Biochemist: The target is a type II toxin-antitoxin system HicB family antitoxin from Thermoactinomycetaceae.

Target sequence: MMKNHYVYPVVFEQAKNNVSFYFPDFPGFVGTHETVAKGISAARDLLEEAILQYEAASKPLPSPSDPKSIKLYDPTDRIVFIDVWMPPDEKNNNE

Starting antibody Fv, numbered sequentially along each chain: VH: QVQLVESGGGVVQPGRSLRLSCAASGFTFKYYQMHWVRQAPGKGLEWVAVILSGGSSTYYTDSVKGRFTISRDNSKNTLYLQMNTLRAEDTAVYYCARAEFDLDDYPHFYMDVWGKGTTVTVSS VL: DIQMTQSPSSLSASVGDRVTITCRASQSIGYDLNWYQQKPGKAPKLLIYAADKLQSGVPSRFSGSGSGTDFTLTISSLQPEDFATYYCQQARFFTGTFGGGTKVEIK

A model of the two together, with the target as the first chain:
Amino acid sequence: MMKNHYVYPVVFEQAKNNVSFYFPDFPGFVGTHETVAKGISAARDLLEEAILQYEAASKPLPSPSDPKSIKLYDPTDRIVFIDVWMPPDEKNNNE
Amino acid sequence: QVQLVESGGGVVQPGRSLRLSCAASGFTFKYYQMHWVRQAPGKGLEWVAVILSGGSSTYYTDSVKGRFTISRDNSKNTLYLQMNTLRAEDTAVYYCARAEFDLDDYPHFYMDVWGKGTTVTVSS
Amino acid sequence: DIQMTQSPSSLSASVGDRVTITCRASQSIGYDLNWYQQKPGKAPKLLIYAADKLQSGVPSRFSGSGSGTDFTLTISSLQPEDFATYYCQQARFFTGTFGGGTKVEIK
Repeated sequence: MMKNHYVYPVVFEQAKNNVSFYFPDFPGFVGTHETVAKGISAARDLLEEAILQYEAASKPLPSPSDPKSIKLYDPTDRIVFIDVWMPPDEKNNNE
Repeated sequence: QVQLVESGGGVVQPGRSLRLSCAASGFTFKYYQMHWVRQAPGKGLEWVAVILSGGSSTYYTDSVKGRFTISRDNSKNTLYLQMNTLRAEDTAVYYCARAEFDLDDYPHFYMDVWGKGTTVTVSS
Repeated sequence: DIQMTQSPSSLSASVGDRVTITCRASQSIGYDLNWYQQKPGKAPKLLIYAADKLQSGVPSRFSGSGSGTDFTLTISSLQPEDFATYYCQQARFFTGTFGGGTKVEIK
């Protein structure tokens, strides 16, 4: 893993009392939270998790989706870009 | 070999606290989500909690929210469950489990490694 | 929250029988469904993940099928070591909800 800064789009779905999100590029990485701020924090944590899981599997990360290609199914949906910094010094020492 | 070993179970009165530990070995602990699953005597499996690989995100079953805290120390390869305000219905064998992701087709998690469990008995 | 309904709760069968166990989710979970086997006094053992993928080391007489809300575990020819309790688990949204279990007993 040579890169340590990652940016991916996230779709936020606003409801009366909460927000939900999903990653177009990482199916199954979803969340529902009371506020947008909590949702953004949780999305960053899940992006970190997704990157770690691809690293653990030795699989290349998907390229971030172009916002223009993302289909939104509700007019209140919004695209938010989430970034994460991965420590470059993390190493797998179990051999 | 991949191994998970739970400890810290015992007999306690309602309202008291216990802390369970799960020692992991044989794999790169920091890359795995870790779960607690419990089984009451004569009953089925009940998922209790998960902590994600980095340790910042946790999820709980409703019956333990606010009472139980899952945590991990990746430098010690150890998973914890702090159980506060214990109730009789918390009586169970508690298993720790490692979750693997399969990224083929659609990402799926599954619990591929389990400990032998530690018994918690809550009785007056 | 997603509820998992497993049926039957128990069954009696003979060695060589074909056994079918079903699991229904309260809402669609795609393929995010696992099957586990548990013998008394032992930890659960993973059999099937992602609805139909056989875990390494599991005999081919075990198979899984289904998607969305309805899932099936099949044992094509029951063996003496297969008398156990079987659990389905939904694995969507990181919560890991289990079904109530199906006990397979000797007839």

Structural biologist: All structures and binding outcomes here are predicted, not measured.

Biochemist: What does heavy L103E do?

Structural biologist: This CDR-H3 leucine rests against target Q53 and Y54. The mutation is predicted to be very harmful. The model cannot settle on a complex, perhaps because a charge suits that partly aromatic surface poorly.

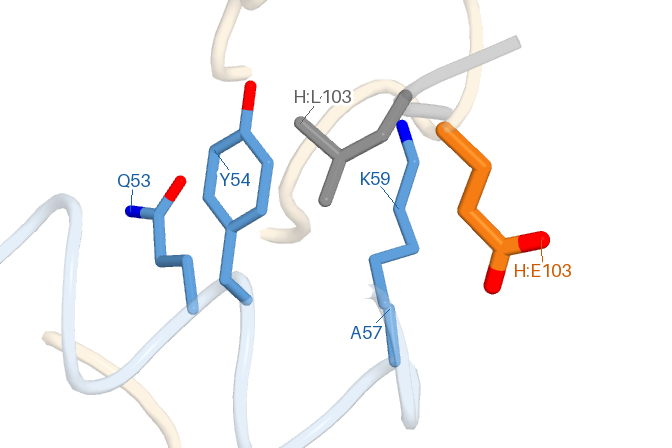
Heavy L103E near target Q53 and Y54, with the old side chain gray, the new one orange and target residues blue. These views use one predicted model apiece and draw its polar contacts as dashes; a bond that most other predictions lack is treated as absent in the text.

Biochemist: And heavy L52Y, in CDR-H2?

Structural biologist: The leucine touches target E49. This candidate is predicted to bind worse. Tyrosine also reaches target D45 and L46, but heavy Y31 leaves target L52 and heavy S56 loses its hydrogen bond to target D45. Those losses may outweigh the gain here.

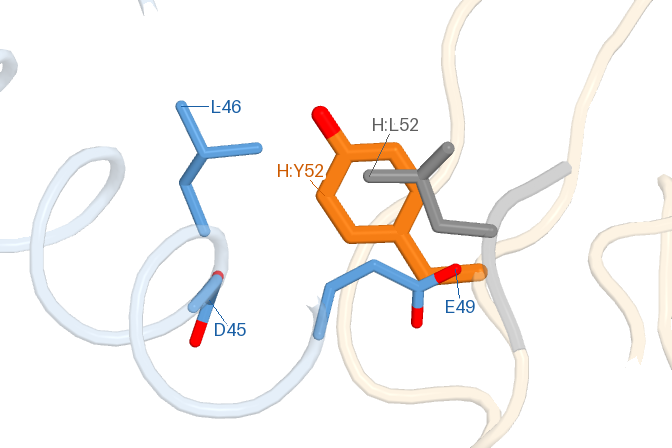
Heavy L52Y with target D45, L46 and E49.

Biochemist: What about heavy Y106V?

Structural biologist: The CDR-H3 tyrosine lies against target P27. Replacing it is predicted to be harmless, though no improvement. Valine keeps no lasting contact, suggesting the ring contributes little.

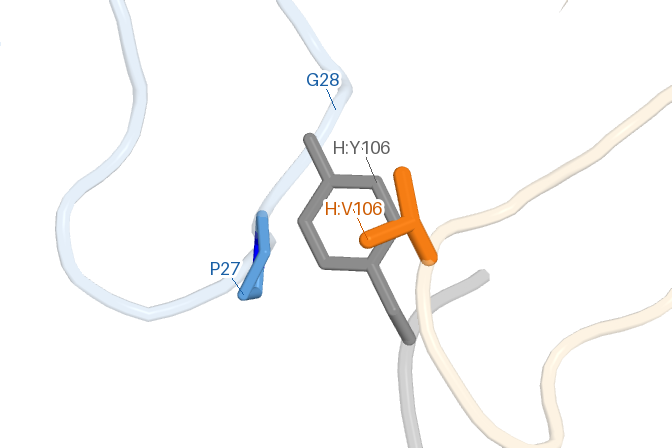
Heavy Y106V near target P27 and G28.

Biochemist: How does heavy G54L fare?

Structural biologist: This CDR-H2 glycine only grazes target E49. The candidate is more likely to bind, by the model, and becomes the working design. Leucine meets target L52, probably burying hydrophobic surface that glycine cannot. Heavy S56 trades its hydrogen bond to target D45 for packing, and heavy Y106 reaches target G28.

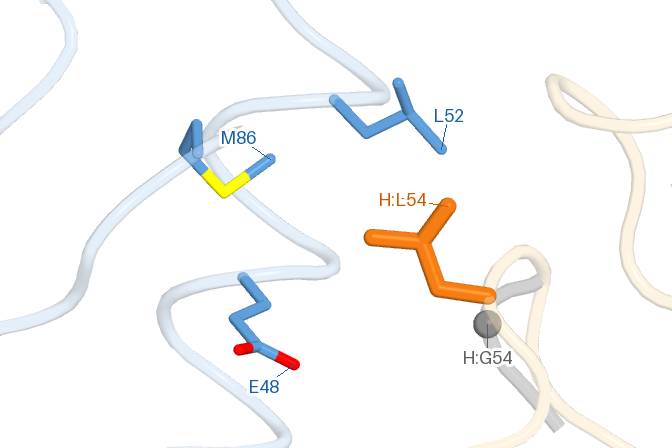
Heavy G54L with target E48, L52 and M86.

Biochemist: Suppose we add heavy L52F.

Structural biologist: The original leucine contacts target E49. The mutation is predicted to be helpful and is kept. Phenylalanine spans target D45, L46 and E49, while heavy L54 and S56 engage target E48, though heavy Y106 leaves target G28. The loop as a whole seems to fit the helix more closely.

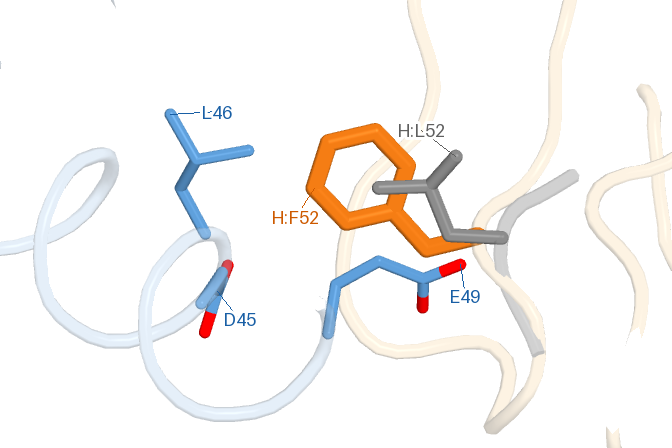
Heavy L52F with target D45, L46 and E49.

Biochemist: What happens with heavy K30N + Y59G?

Structural biologist: Heavy K30, in CDR-H1, forms a salt bridge with target D89, and heavy Y59, in CDR-H2, touches target H33. The pair is predicted to bind worse. Both contacts go, as does the hydrogen bond from heavy S57 to target D45. Either mutation could be responsible.

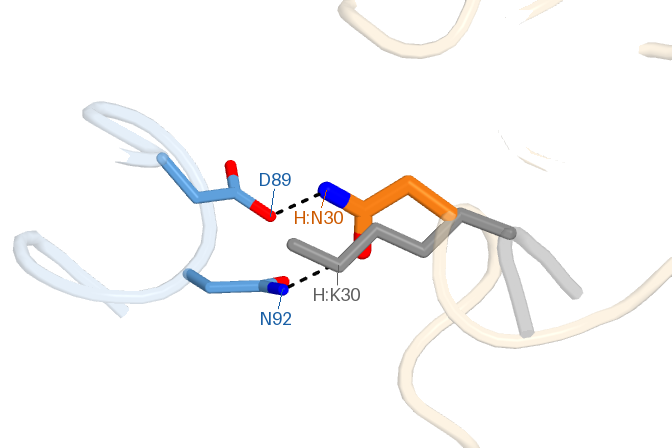
Heavy K30N near target D89 and N92.

Biochemist: And heavy Q33M + Y106R?

Structural biologist: Heavy Q33, in CDR-H1, sits against target E49, while heavy Y106 now has no regular partner. Together they are predicted to be helpful, and both join the working design. Methionine keeps that contact, and arginine finds none. Elsewhere, heavy F109 reaches target F29, and light R92 and F93 reach target V30 and G31, although heavy S53 and L103 release target Q53. Neither mutation can be credited alone.

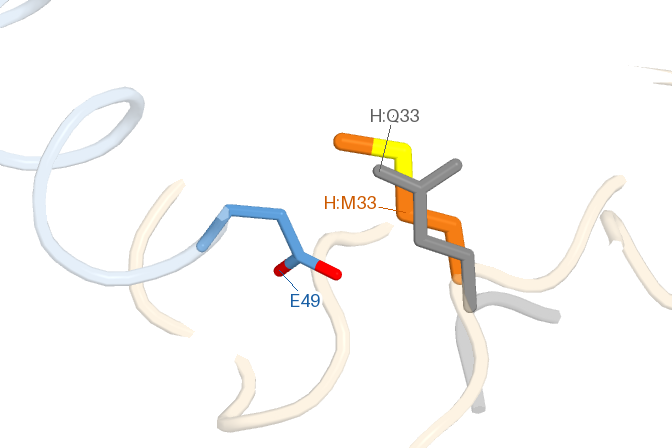
Heavy Q33M beside target E49.

Biochemist: What does heavy K30R do?

Structural biologist: The lysine now just brushes target L52 and E90. Predicted binding is about unchanged, so lysine stays. Arginine forms a salt bridge with target E55, but an exposed ion pair may barely repay the water it displaces.

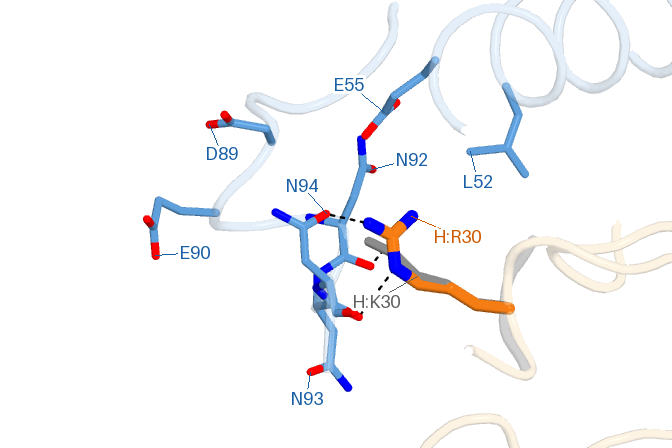
Heavy K30R near target L52, E55, D89 and E90.

Biochemist: How about heavy S53G + D104R?

Structural biologist: Heavy S53 hydrogen-bonds to target E49 through both side chain and backbone, and heavy D104 pairs with target K59. By the model, this candidate is far less likely to bind. Only the backbone bond survives, and light-chain contacts with target V30 through T32 thin out. Losing the hydroxyl or placing arginine near a lysine could each be costly.

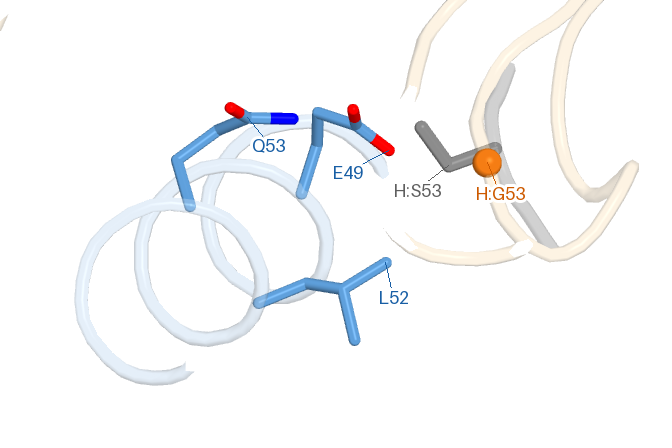
Heavy S53G with target E49, L52 and Q53.

Biochemist: And heavy F52Y?

Structural biologist: Phenylalanine covers target D45 and L46. The swap is predicted to be harmless, without benefit, and is not kept. Tyrosine covers both and target E49. Since tyrosine fares worse than leucine in the starting design, its effect apparently depends on its neighbours.

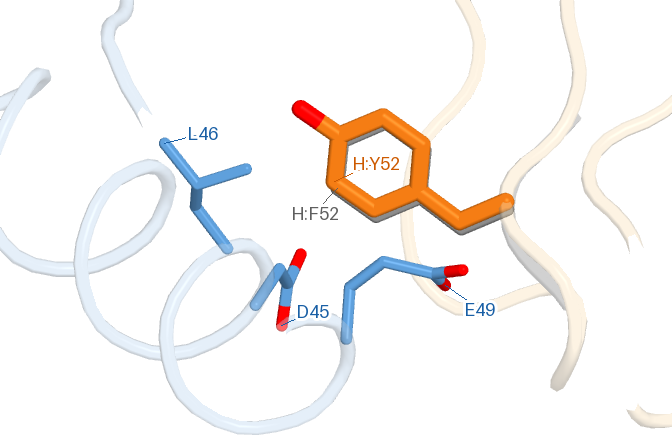
Heavy F52Y with target D45, L46 and E49.

Biochemist: What about heavy Y31R?

Structural biologist: This CDR-H1 ring lies over target L52 and A56, with a backbone hydrogen bond to target Q53. The mutation is predicted to be harmful. Arginine keeps that bond and touches target A56 but misses target L52, probably leaving a hydrophobic spot uncovered.

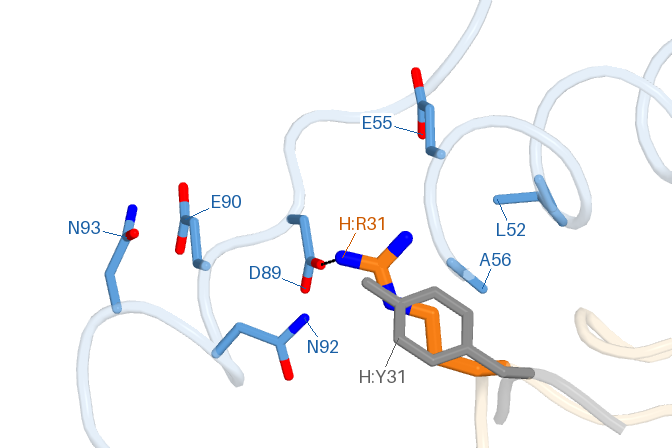
Heavy Y31R near target L52, E55 and A56.

Biochemist: Does heavy Y31K behave differently?

Structural biologist: It replaces the same ring over target L52 and A56, and it too is predicted to bind worse. Lysine likewise retains target Q53 and A56 but loses target L52. A flexible, charged chain seems a poor substitute for a flat face.

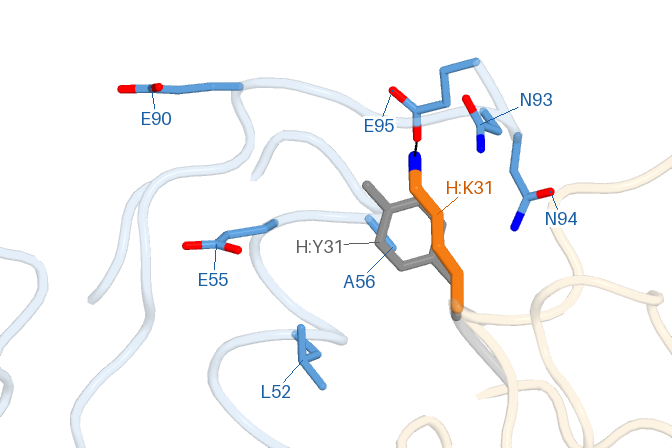
Heavy Y31K near target L52, E55 and A56.

Biochemist: Take heavy F52L + P107T.

Structural biologist: Heavy F52 touches target D45 and L46, and heavy P107, in CDR-H3, touches target P27. The predicted effect is neutral, so the working design stands. Both replacements keep those partners, suggesting that a ring at heavy 52 is not essential in this setting.

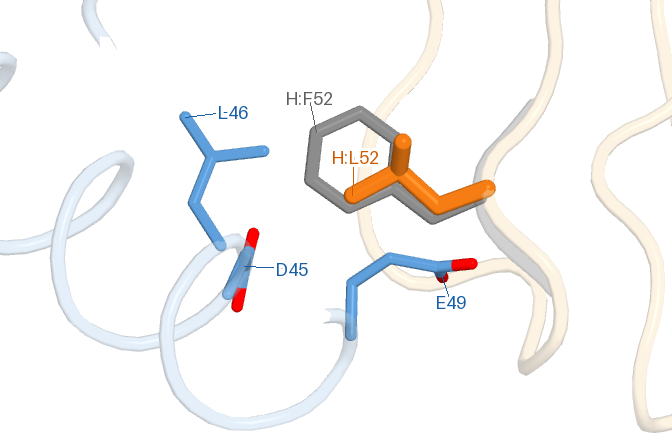
Heavy F52L with target D45, L46 and E49.

Biochemist: What of heavy K30R + L54R with light R92Y + F93N?

Structural biologist: Heavy K30 skims target L52 and E90, and heavy L54 nestles among target E48, L52 and P87. In CDR-L3, light R92 touches target V30, and light F93 spans target V30 through T32. The combination is predicted to be very harmful. Heavy R30 and R54 form salt bridges with target D89 and E48, respectively, but both light positions largely disengage. Heavy K30R alone is neutral, so the cost probably lies among the others.

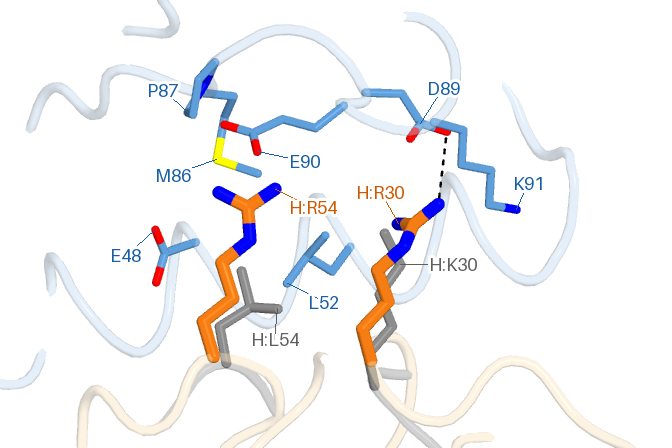
Heavy L54R + K30R near target E48, L52, P87 and D89.

Biochemist: And heavy F101N + D104Q with light F93H + F94K?

Structural biologist: Heavy F101 contacts target F29 and Q53, and heavy D104 pairs with target K59. Light F93 covers target V30 through T32, and light F94 meets target L46. This candidate is predicted to bind much worse. The antibody repositions, and all those contacts fade or vanish. Stripping so much aromatic surface is a plausible cause, though no mutation is isolated.

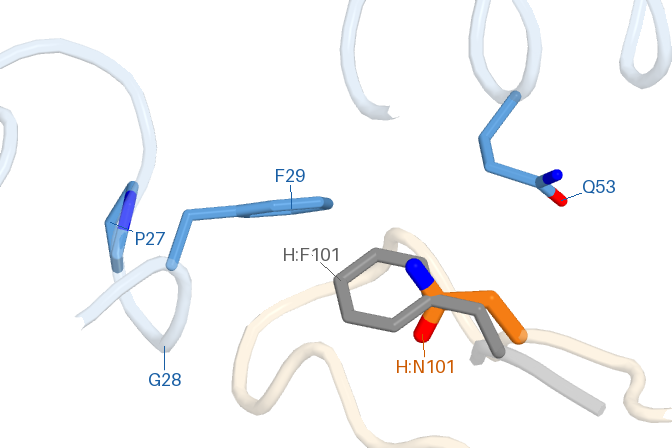
Heavy F101N near target F29 and Q53.

Biochemist: What does heavy Y31S do?

Structural biologist: It removes the ring covering target L52 and A56. The model makes this candidate less likely to bind. Only the backbone bond to target Q53 remains. As with arginine and lysine, contact with target L52 disappears, which points to lost packing rather than charge.

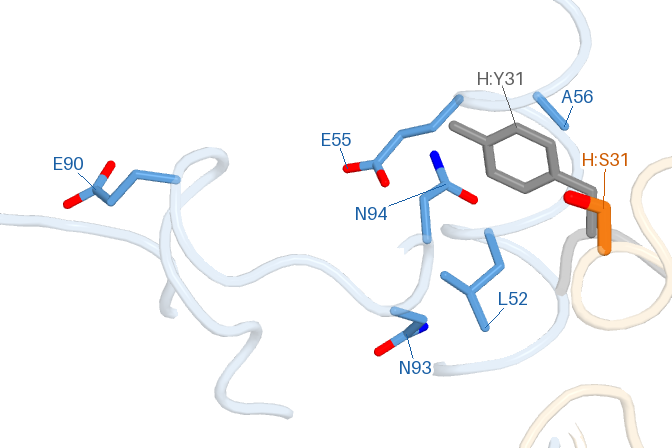
Heavy Y31S near target L52, E55 and A56.

Biochemist: And heavy K30R + P107A with light F94S + G96A?

Structural biologist: Heavy K30 grazes target L52 and E90, heavy P107 touches target P27, light F94 touches target L46, and light G96 has no partner. The set is predicted to be helpful and is kept. The antibody settles differently, and heavy R30 pairs with target D89. Heavy A107 contacts target G28 and F29 and hydrogen-bonds to the backbone of target P27, using an amide hydrogen that proline lacks. Neither new light residue holds the target, and heavy D104 loses its salt bridge. The new backbone bond may contribute, but the credit cannot be divided.

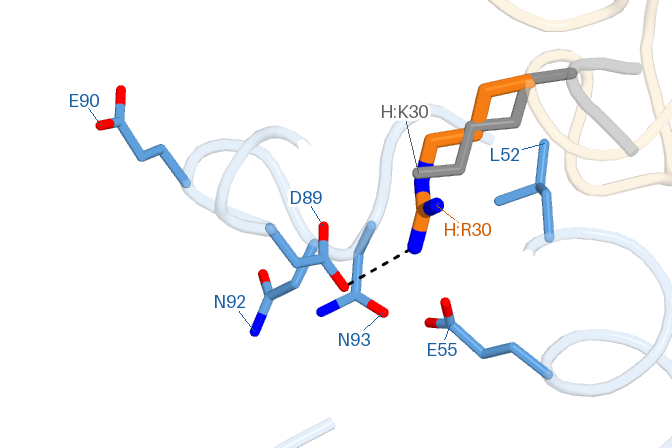
Heavy K30R near target E55, D89 and E90.

Biochemist: Which design comes out best overall?

Structural biologist: That one, which is predicted to bind far better than the start, with a confidently modelled interface. It carries heavy K30R + Q33M + L52F + G54L + Y106R + P107A and light F94S + G96A.

Its sequence: VH: QVQLVESGGGVVQPGRSLRLSCAASGFTFRYYMMHWVRQAPGKGLEWVAVIFSLGSSTYYTDSVKGRFTISRDNSKNTLYLQMNTLRAEDTAVYYCARAEFDLDDRAHFYMDVWGKGTTVTVSS VL: DIQMTQSPSSLSASVGDRVTITCRASQSIGYDLNWYQQKPGKAPKLLIYAADKLQSGVPSRFSGSGSGTDFTLTISSLQPEDFATYYCQQARFSTATFGGGTKVEIK

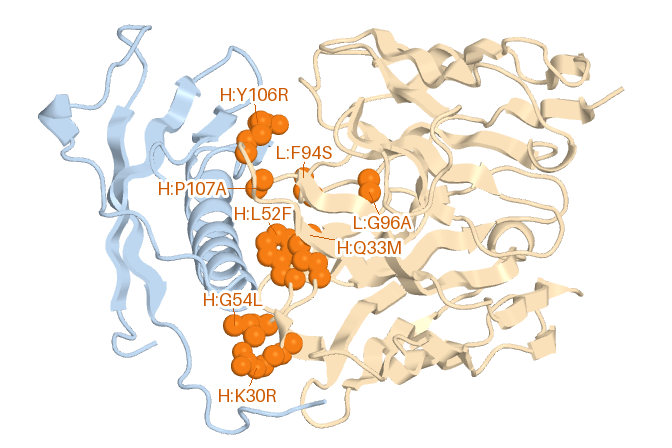
The final complex, with the target pale blue, the binder pale orange and side chains that differ from the start as orange spheres.

Biochemist: So what does this target want from a binder?

Structural biologist: The predictions favor hydrophobic cover along the target helix from D45 to A56. That means tyrosine at heavy 31 and leucine at heavy 54, both against target L52, plus a bulky residue at heavy 52, where phenylalanine helps but has substitutes in some settings. Heavy S53, S56 and S57 supply hydrogen bonds to the helix's acidic side chains.

Around target F29, they favor leucine at heavy 103 and, with less certainty because these change only in groups, phenylalanine at heavy 101 and light 93 and a free backbone amide at heavy 107. Heavy 30 accepts lysine or arginine, and heavy 106 is tolerant.

They argue against glutamate at heavy 103, small or positively charged replacements at heavy 31, and trading several hydrophobic contacts for polar ones, even when new salt bridges form.